Biochemist: An aspartate sits among exposed leucine and isoleucine side chains on the strands of our target, a DUF3168 domain-containing protein from Rothia.

The target sequence is: MDSPIPYLLALCKTLGLPAYSAATTSLPEKYIFIQLASSIPLPNGPALLASDNSISISAIAPTRAEAEKTSRTLIEAIIEAHENATVHAGTSTALAEVVSFPVVLPSVEAARQKASYQCAFTMRLILAS

The starting minibinder, 68 residues long, is: SKAEEYKDIFLKKLKKRLRVPLRKTGDYSIDVDDLTEDDIIKLAEKTDNPRLKKALRIYRYFKDEINQ

In silico complex, binder last:
């Protein structure tokens, strides 16, 4: 099964970017959060051969500049992996598109006296090994 | 159409996968981008590569859907 979550987690690991797709009790100051928004099987025959996916990705960092840089680094790495047909978690992309440009949202946690920024974007990824 | 979009996406994936074997053999006289669609299919059929066969099955599915 060609899934975007294992693919992206593996790609982030090669970049040294801590990445998560589920809630955890301990998060570093800088990390990636990945959410699968939708997945469409292709084609719909007796075996699932590929998937067309919409994925929400957030880069979290202590500063706006770091969140923006992390998001840009990840986008560029996804596009490069697509262009080179790089395999992660047993699959590769047939399409990699930025659907929405990164948006930086300030987040201030007054109880911790730390600012944290989220730079979020969405990708369309078609996976086919 | 959606079927045309997927057909074109998987034709491009076939081309990308074929470039890898050609580079490994040192045969730079063939430019995959200059091959006809039929020639790409024939070359993919001749190559014993499961990832190519999977991409070819998906490509054919959407090409047949367009022709219906």
């Amino acid at each position: 099964m060609d899934s975007p979550i294992p693919y992206l987690l593996a790609l982030c690991k090669t970049l040294g970017l801590p990445a998560y797709s589920a809630a955890t009790t301990s998060l570093p100051e800088k990390y990636i959060f990945i959410q699968l928004a939708s997945s469409i099987p292709l084609p719909n025959g007796p075996a699932l051969l590929a998937s067309d996916n919409s994925i929400s990705i957030s880069a979290i960092a202590p500063t706006r500049a770091e969140a923006e840089k992390t998001s840009r680094t990840l986008i560029e790495a996804i596009i490069e992996a697509h262009e080179n047909a790089t395999v992660h978690a047993g699959t590769s992309t047939a399409l990699a598109e930025v659907v929405s440009f990164p948006v930086v949202l300030p987040s201030v946690e007054a109880a911790r006296q730390k600012a944290s920024y989220q730079c979020a974007f969405t990708m369309r990824l078609i996976l086919a090994s | 159409s959606k079927a045309e979009e997927y057909k074109d996406i998987f034709l491009k994936k076939l081309k990308k996968r074929l470039r890898v074997p050609l580079r490994k053999t040192g045969d730079y006289s063939i430019d995959v981008d200059d091959l006809t669609e039929d020639d790409i299919i024939k070359l993919a059929e001749k190559t014993d590569n499961p990832r190519l066969k999977k991409a070819l099955r998906i490509y054919r599915y959407f090409k047949d859907e367009i022709n219906q």

How do they meet?

Structural biologist: All structures and effects here come from computation, not from experiment. That aspartate, D52, hydrogen-bonds to Y6 in the binder's helix 1, while binder I9 and F10 cover target A94 and I126. Binder helix 3 lies against target P43, L49, V87 and S129. Each candidate is compared with the template, the best design so far.

Biochemist: What happens with R51M, K54R, R57N and Y61W, all in helix 3?

Structural biologist: Predicted affinity decreases, so the template stays. Position 54 loses its salt bridge to target D2 and its hydrogen bonds to L49 and S129, and the shorter N57 no longer reaches target L49. M51 and W61 still meet target V87 and P43, respectively. The blame cannot be assigned to one mutation.

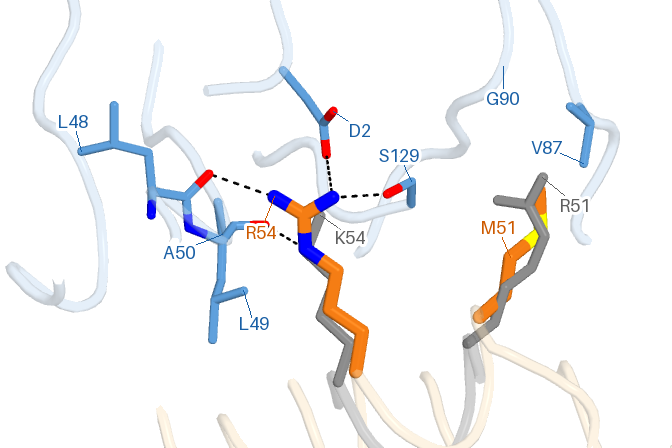
K54R and R51M near target D2, L49, V87 and S129, with old side chains gray, new ones orange and target residues blue. Dashes in these pictures mark polar contacts in a single prediction; some don't hold up in repeat predictions, and the text doesn't count them.

Biochemist: And R17V in helix 1, with T47S in a loop?

Structural biologist: The pair is predicted to be advantageous and enters the template. Valine gives up the arginine's hydrogen bonds to target S92 and S129, but binder R51 now bonds to S92 and the target's A85 backbone. Perhaps removing one arginine makes room for the other. Position 47 has no lasting contact either way.

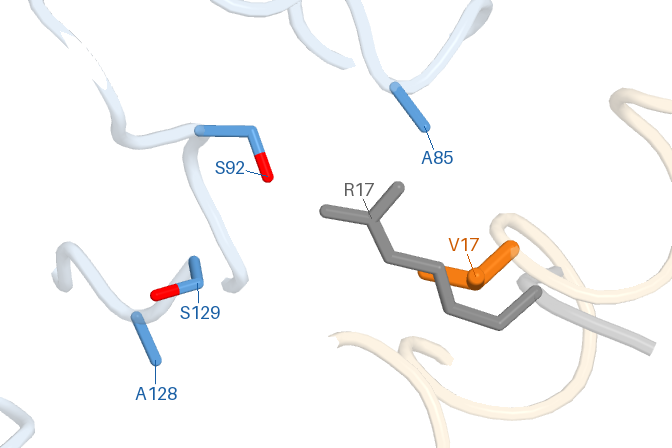
R17V beside target A85, S92 and S129.

Biochemist: What about I9Y, F10I, K13Y and K16Y along helix 1?

Structural biologist: Predicted affinity falls sharply, and the binder cannot be placed reliably. In the template, I9 and F10 cover the hydrophobic strand surface, while the lysines make polar contacts with target S92 and E83. Three new tyrosines may be too bulky for this face.

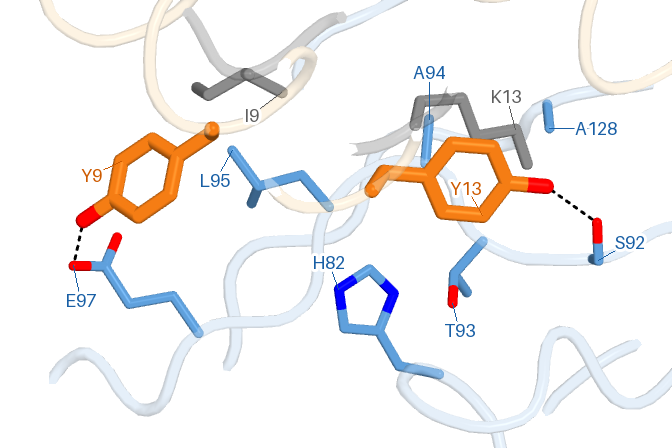
K13Y and I9Y with target S92, T93, A94 and L95.

Biochemist: Suppose the mutations are Y6K, I9F, V20N and K54Y.

Structural biologist: They are predicted to be very damaging, leaving no trustworthy model of the complex. They remove the tyrosine that bonds to target D52 and the lysine that pairs with target D2. Putting a charge against target L42 and I126 could also be costly.

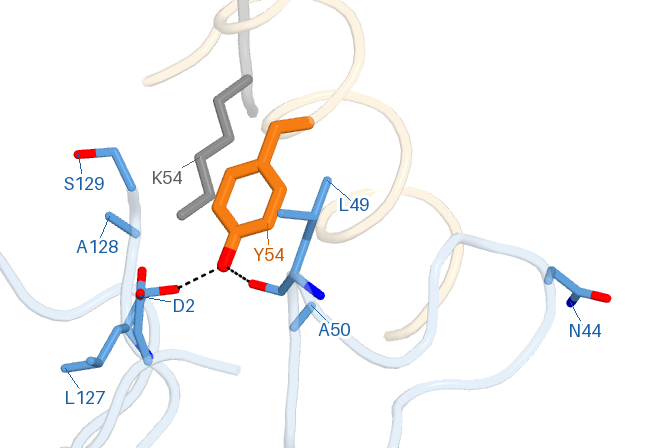
K54Y near target D2, L49 and S129.

Biochemist: What does Y6V do alone?

Structural biologist: Predicted binding is greatly reduced. The tyrosine spans target L42, D52 and I126, whereas valine reaches only L42 and cannot hydrogen-bond to D52. Binder I9 and K54 also lose hold of target I126 and L49, respectively. A ring tipped with a hydroxyl seems well suited to an aspartate in hydrophobic surroundings.

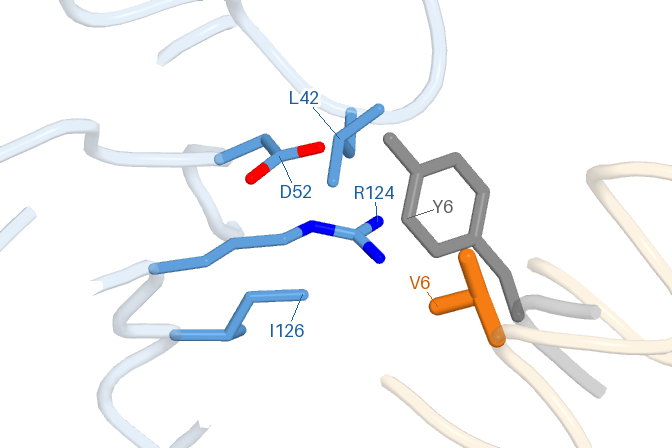
Y6V among target L42, D52, R124 and I126.

Biochemist: How does the candidate with E5T, Y6E, K54E and F62T fare?

Structural biologist: Its predicted affinity decreases steeply, and its position on the target is uncertain. The side chains that form salt bridges with target R124 and D2 are gone. In the template's arrangement, the new glutamates would face target D52 and D2, so charge repulsion is a plausible contributor.

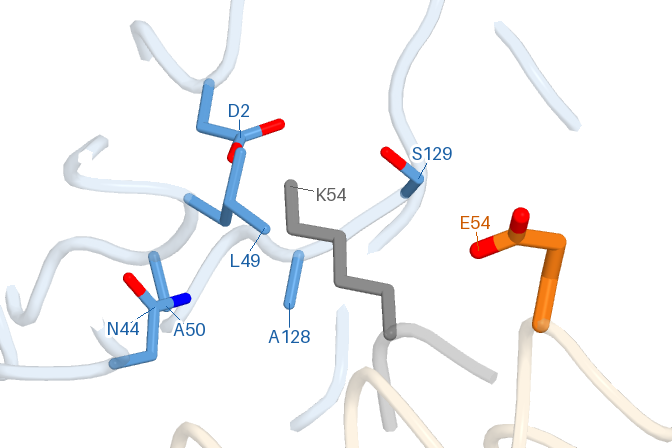
K54E, overlaid on the template's pose, near target D2, L49 and S129.

Biochemist: And trimming helix 1 with I9A?

Structural biologist: Predicted affinity rises, and alanine is carried forward. Isoleucine touches target A94, L95 and I126, while alanine keeps only L95, so the contacts alone do not explain the gain. Alanine favors helices, and its small size may let this one settle more comfortably on the strands.

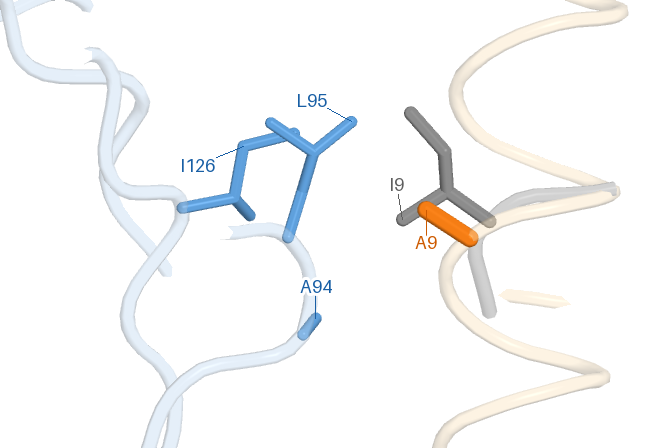
I9A facing target A94, L95 and I126.

Biochemist: What comes of K53Q with K54N in helix 3?

Structural biologist: Together they are predicted to be very harmful, with no dependable binding arrangement. Binder K53 has no stable partner on the target, so suspicion falls on losing the bonds from K54 to target D2, L49 and S129. The pair does not establish that, though.

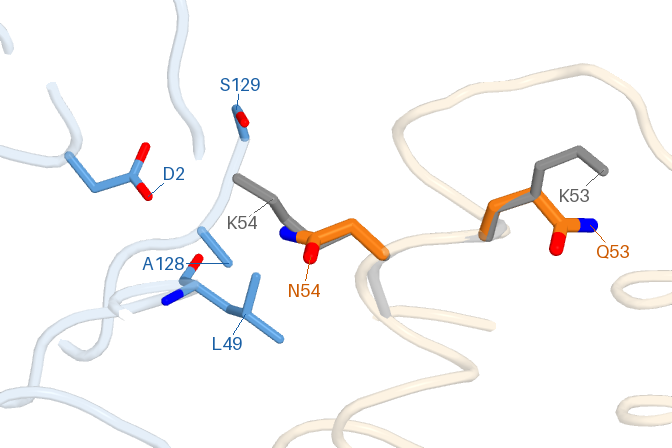
K54N and K53Q, overlaid on the template's pose, with target D2, L49 and S129.

Biochemist: What about K13H, P21N, K54N and F62Y?

Structural biologist: Predicted binding is improved, and all four join the template. H13 rests against target A94 and A128 and hydrogen-bonds to the T93 backbone. N54 loses the salt bridge to target D2 but still touches L49 and bonds to the S129 backbone. Y62 grazes target L42 and P43, and N21 makes no steady contact. No single mutation earns the credit, but the D2 bridge appears dispensable in this setting.

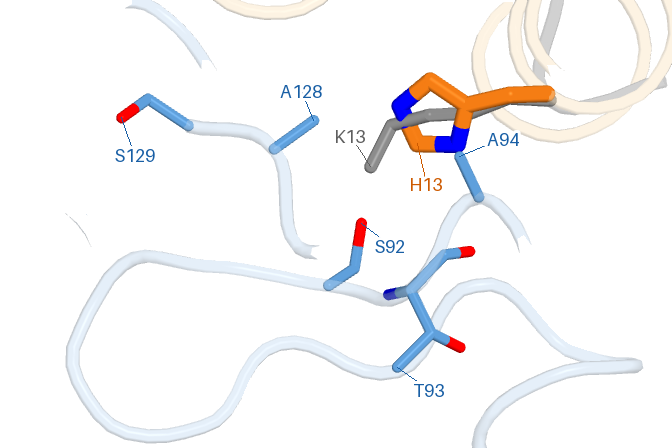
K13H beside target S92, T93, A94 and A128.

Biochemist: How do K16L and R51Y behave together?

Structural biologist: Predicted binding is essentially unchanged, so the template stands. L16 lies against target H82 and E83 without the lysine's hydrogen bonds. Y51 stays on target V87, trading bonds to S92 and A128 for one to the G90 backbone. Both could be neutral, or their effects could cancel.

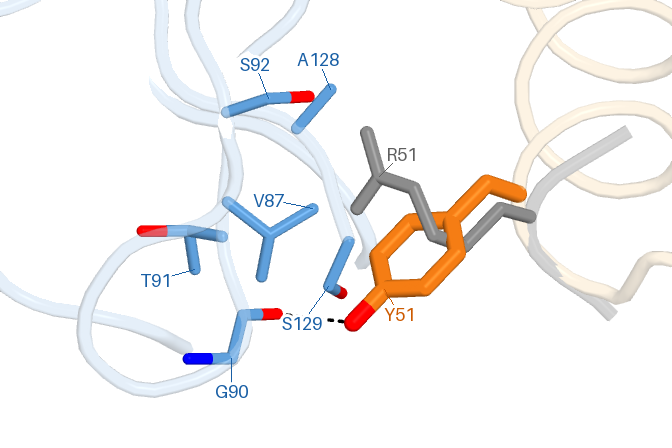
R51Y near target V87, G90, S92 and S129.

Biochemist: And E5D, F10Y, K16L and R51W?

Structural biologist: There is a large fall in predicted affinity. Aspartate, a carbon shorter than glutamate, loses the salt bridge to target R124. Y10 gains a hydrogen bond to the target's L127 backbone and W51 covers target V87, but binder N54 loses its bond to S129, and binder I58 leaves L49. Several of these shifts may contribute.

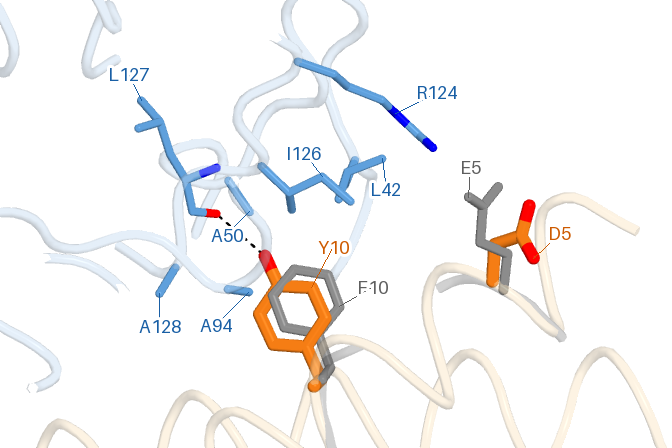
F10Y and E5D with target A94, R124, I126 and L127.

Biochemist: What does V20R do in helix 1?

Structural biologist: It is predicted to be tolerated, with no clear gain, and is not kept. Valine only brushes target N84 and A85, while arginine lies along A85 and bonds to the N84 backbone. Restraining such a flexible side chain may cost about what that bond returns.

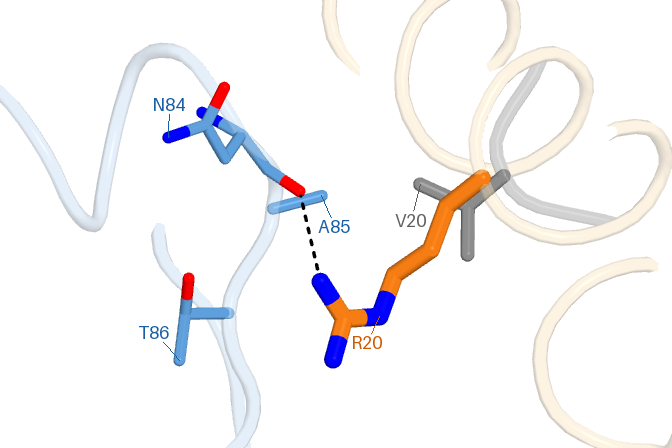
V20R beside target N84, A85 and T86.

Biochemist: And K16L by itself?

Structural biologist: Predicted affinity increases, making this the template. Leucine drops the hydrogen bonds to target H82 but stays against E83. Binder K12, a helical turn away, takes over the polar role, bonding to H82 and forming a salt bridge with E83. This suggests that R51Y offsets the leucine's benefit when they come together.

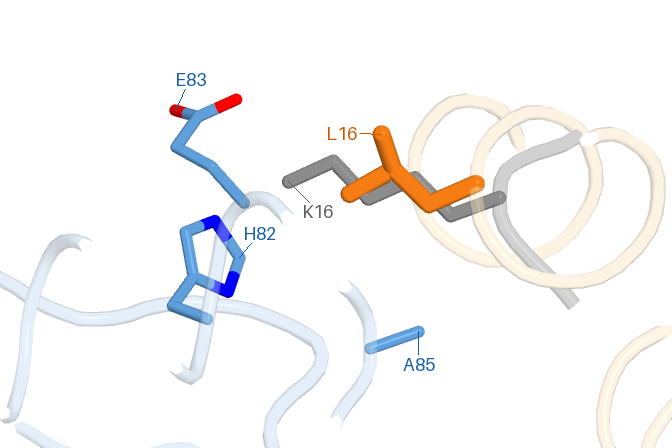
K16L next to target H82, E83 and A85.

Biochemist: What if E5D is paired with Y6W?

Structural biologist: That is predicted to be highly damaging. D5 again fails to hold target R124, and tryptophan lies against target L42 and P43, abandoning D52 and I126. The two effects are not separated, but an aromatic ring alone does not seem to reproduce the tyrosine's fit.

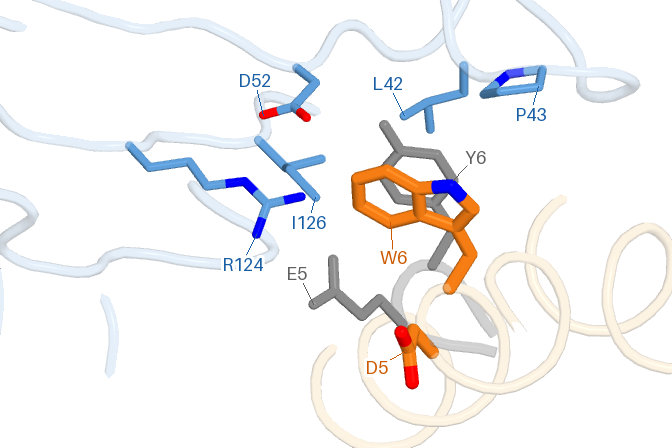
Y6W and E5D among target L42, P43, D52 and R124.

Biochemist: How about A9Y with Y62M?

Structural biologist: Predicted binding is reduced. Y9 reaches target I126 but leaves A94, while binder E5 loses its bridge to R124 and binder F10 loses A128. Methionine preserves the contacts with target L42 and P43, so bulk at position 9 is the likelier cause.

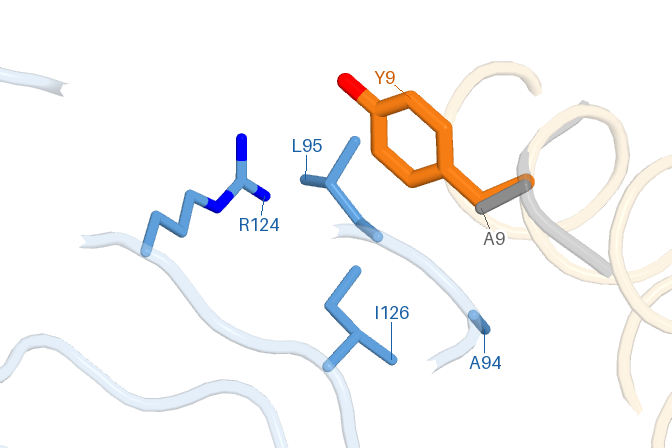
A9Y facing target A94, L95, R124 and I126.

Biochemist: Does Y62F, in helix 3, matter?

Structural biologist: It is predicted to be harmless but no better, so tyrosine remains. Phenylalanine keeps target L42 and lets go of P43. The hydroxyl apparently contributes little at this position.

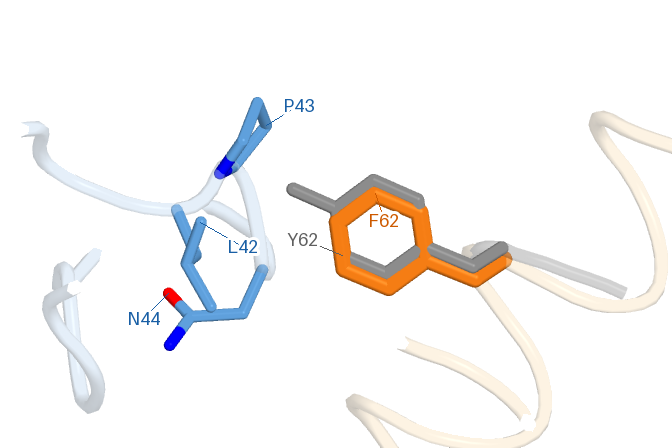
Y62F near target L42, P43 and N44.

Biochemist: What happens on restoring isoleucine with A9I?

Structural biologist: Predicted affinity falls, and alanine stays. Isoleucine adds contact with target I126, yet binder F10 loses A128, and binder K12 loses both H82 and E83. As with tyrosine, a larger side chain here seems to gain its contact at its neighbors' expense.

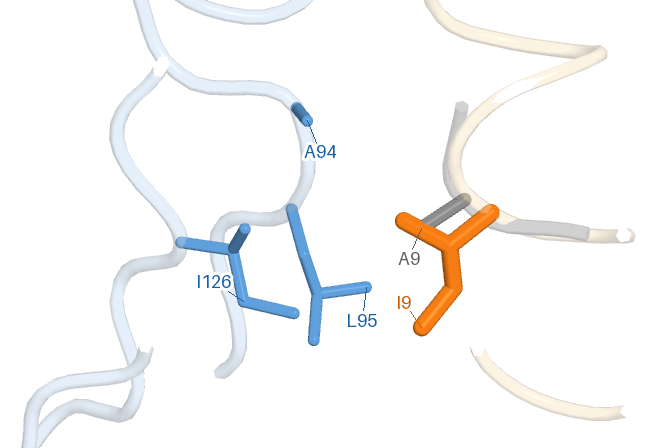
A9I against target A94, L95 and I126.

Biochemist: And R51Y with R57A in helix 3?

Structural biologist: The combination is predicted to be harmful and is left out. Y51 touches target V87 and S129 but lacks the arginine's hydrogen bonds to A85 and S92. A57 no longer reaches target L49. Either loss could matter, though the result fits the earlier hint against tyrosine at 51.

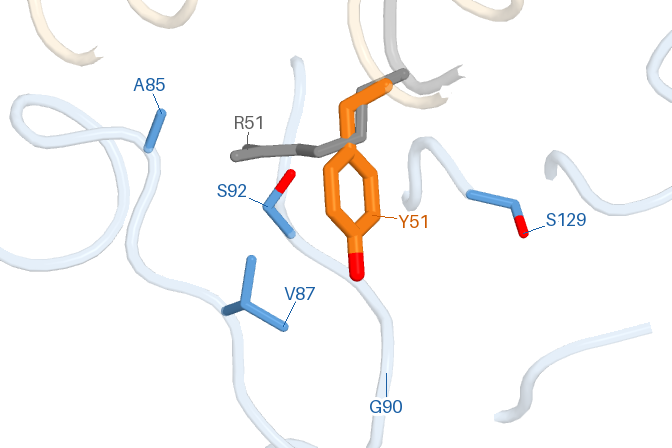
R51Y with target A85, V87, S92 and S129.

Biochemist: Which design comes out best overall?

Structural biologist: The one carrying I9A, K13H, K16L, R17V, P21N, T47S, K54N and F62Y. Its predicted binding is greatly improved over the start, and its interface is modelled with confidence.

Its sequence is: SKAEEYKDAFLKHLKLVLRVNLRKTGDYSIDVDDLTEDDIIKLAEKSDNPRLKNALRIYRYYKDEINQ

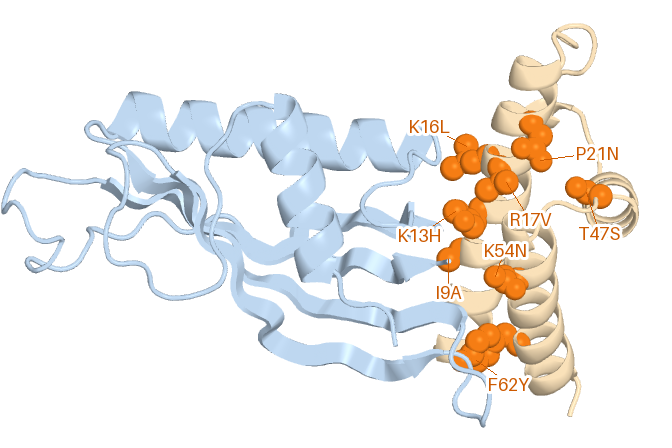
The whole final complex, with the target pale blue, the binder pale orange and side chains that differ from the start as orange spheres.

Biochemist: So what does this target want from a binder?

Structural biologist: The predictions favor a helix fitted closely to the strands. They want tyrosine at binder position 6 to span target L42 and I126 and bond to D52, and a small alanine at 9 over target A94 and L95. The favored design also has glutamate at 5 reaching target R124, with phenylalanine at 10 and histidine at 13 covering target A94 and A128, although none of those three is tested alone. Leucine is preferred at 16, with binder K12 supplying the charge for target E83.

On helix 3, the predictions lean toward arginine at 51, bonding to target A85 and S92, with a short valine at 17 on helix 1. Binder N54, R57 and I58 cover target L49, and aromatic rings at 61 and 62 meet the target's L42 and P43 patch. They argue against replacing Y6 or enlarging A9 and, less certainly, against shortening E5 or placing acidic side chains opposite target D52 and D2.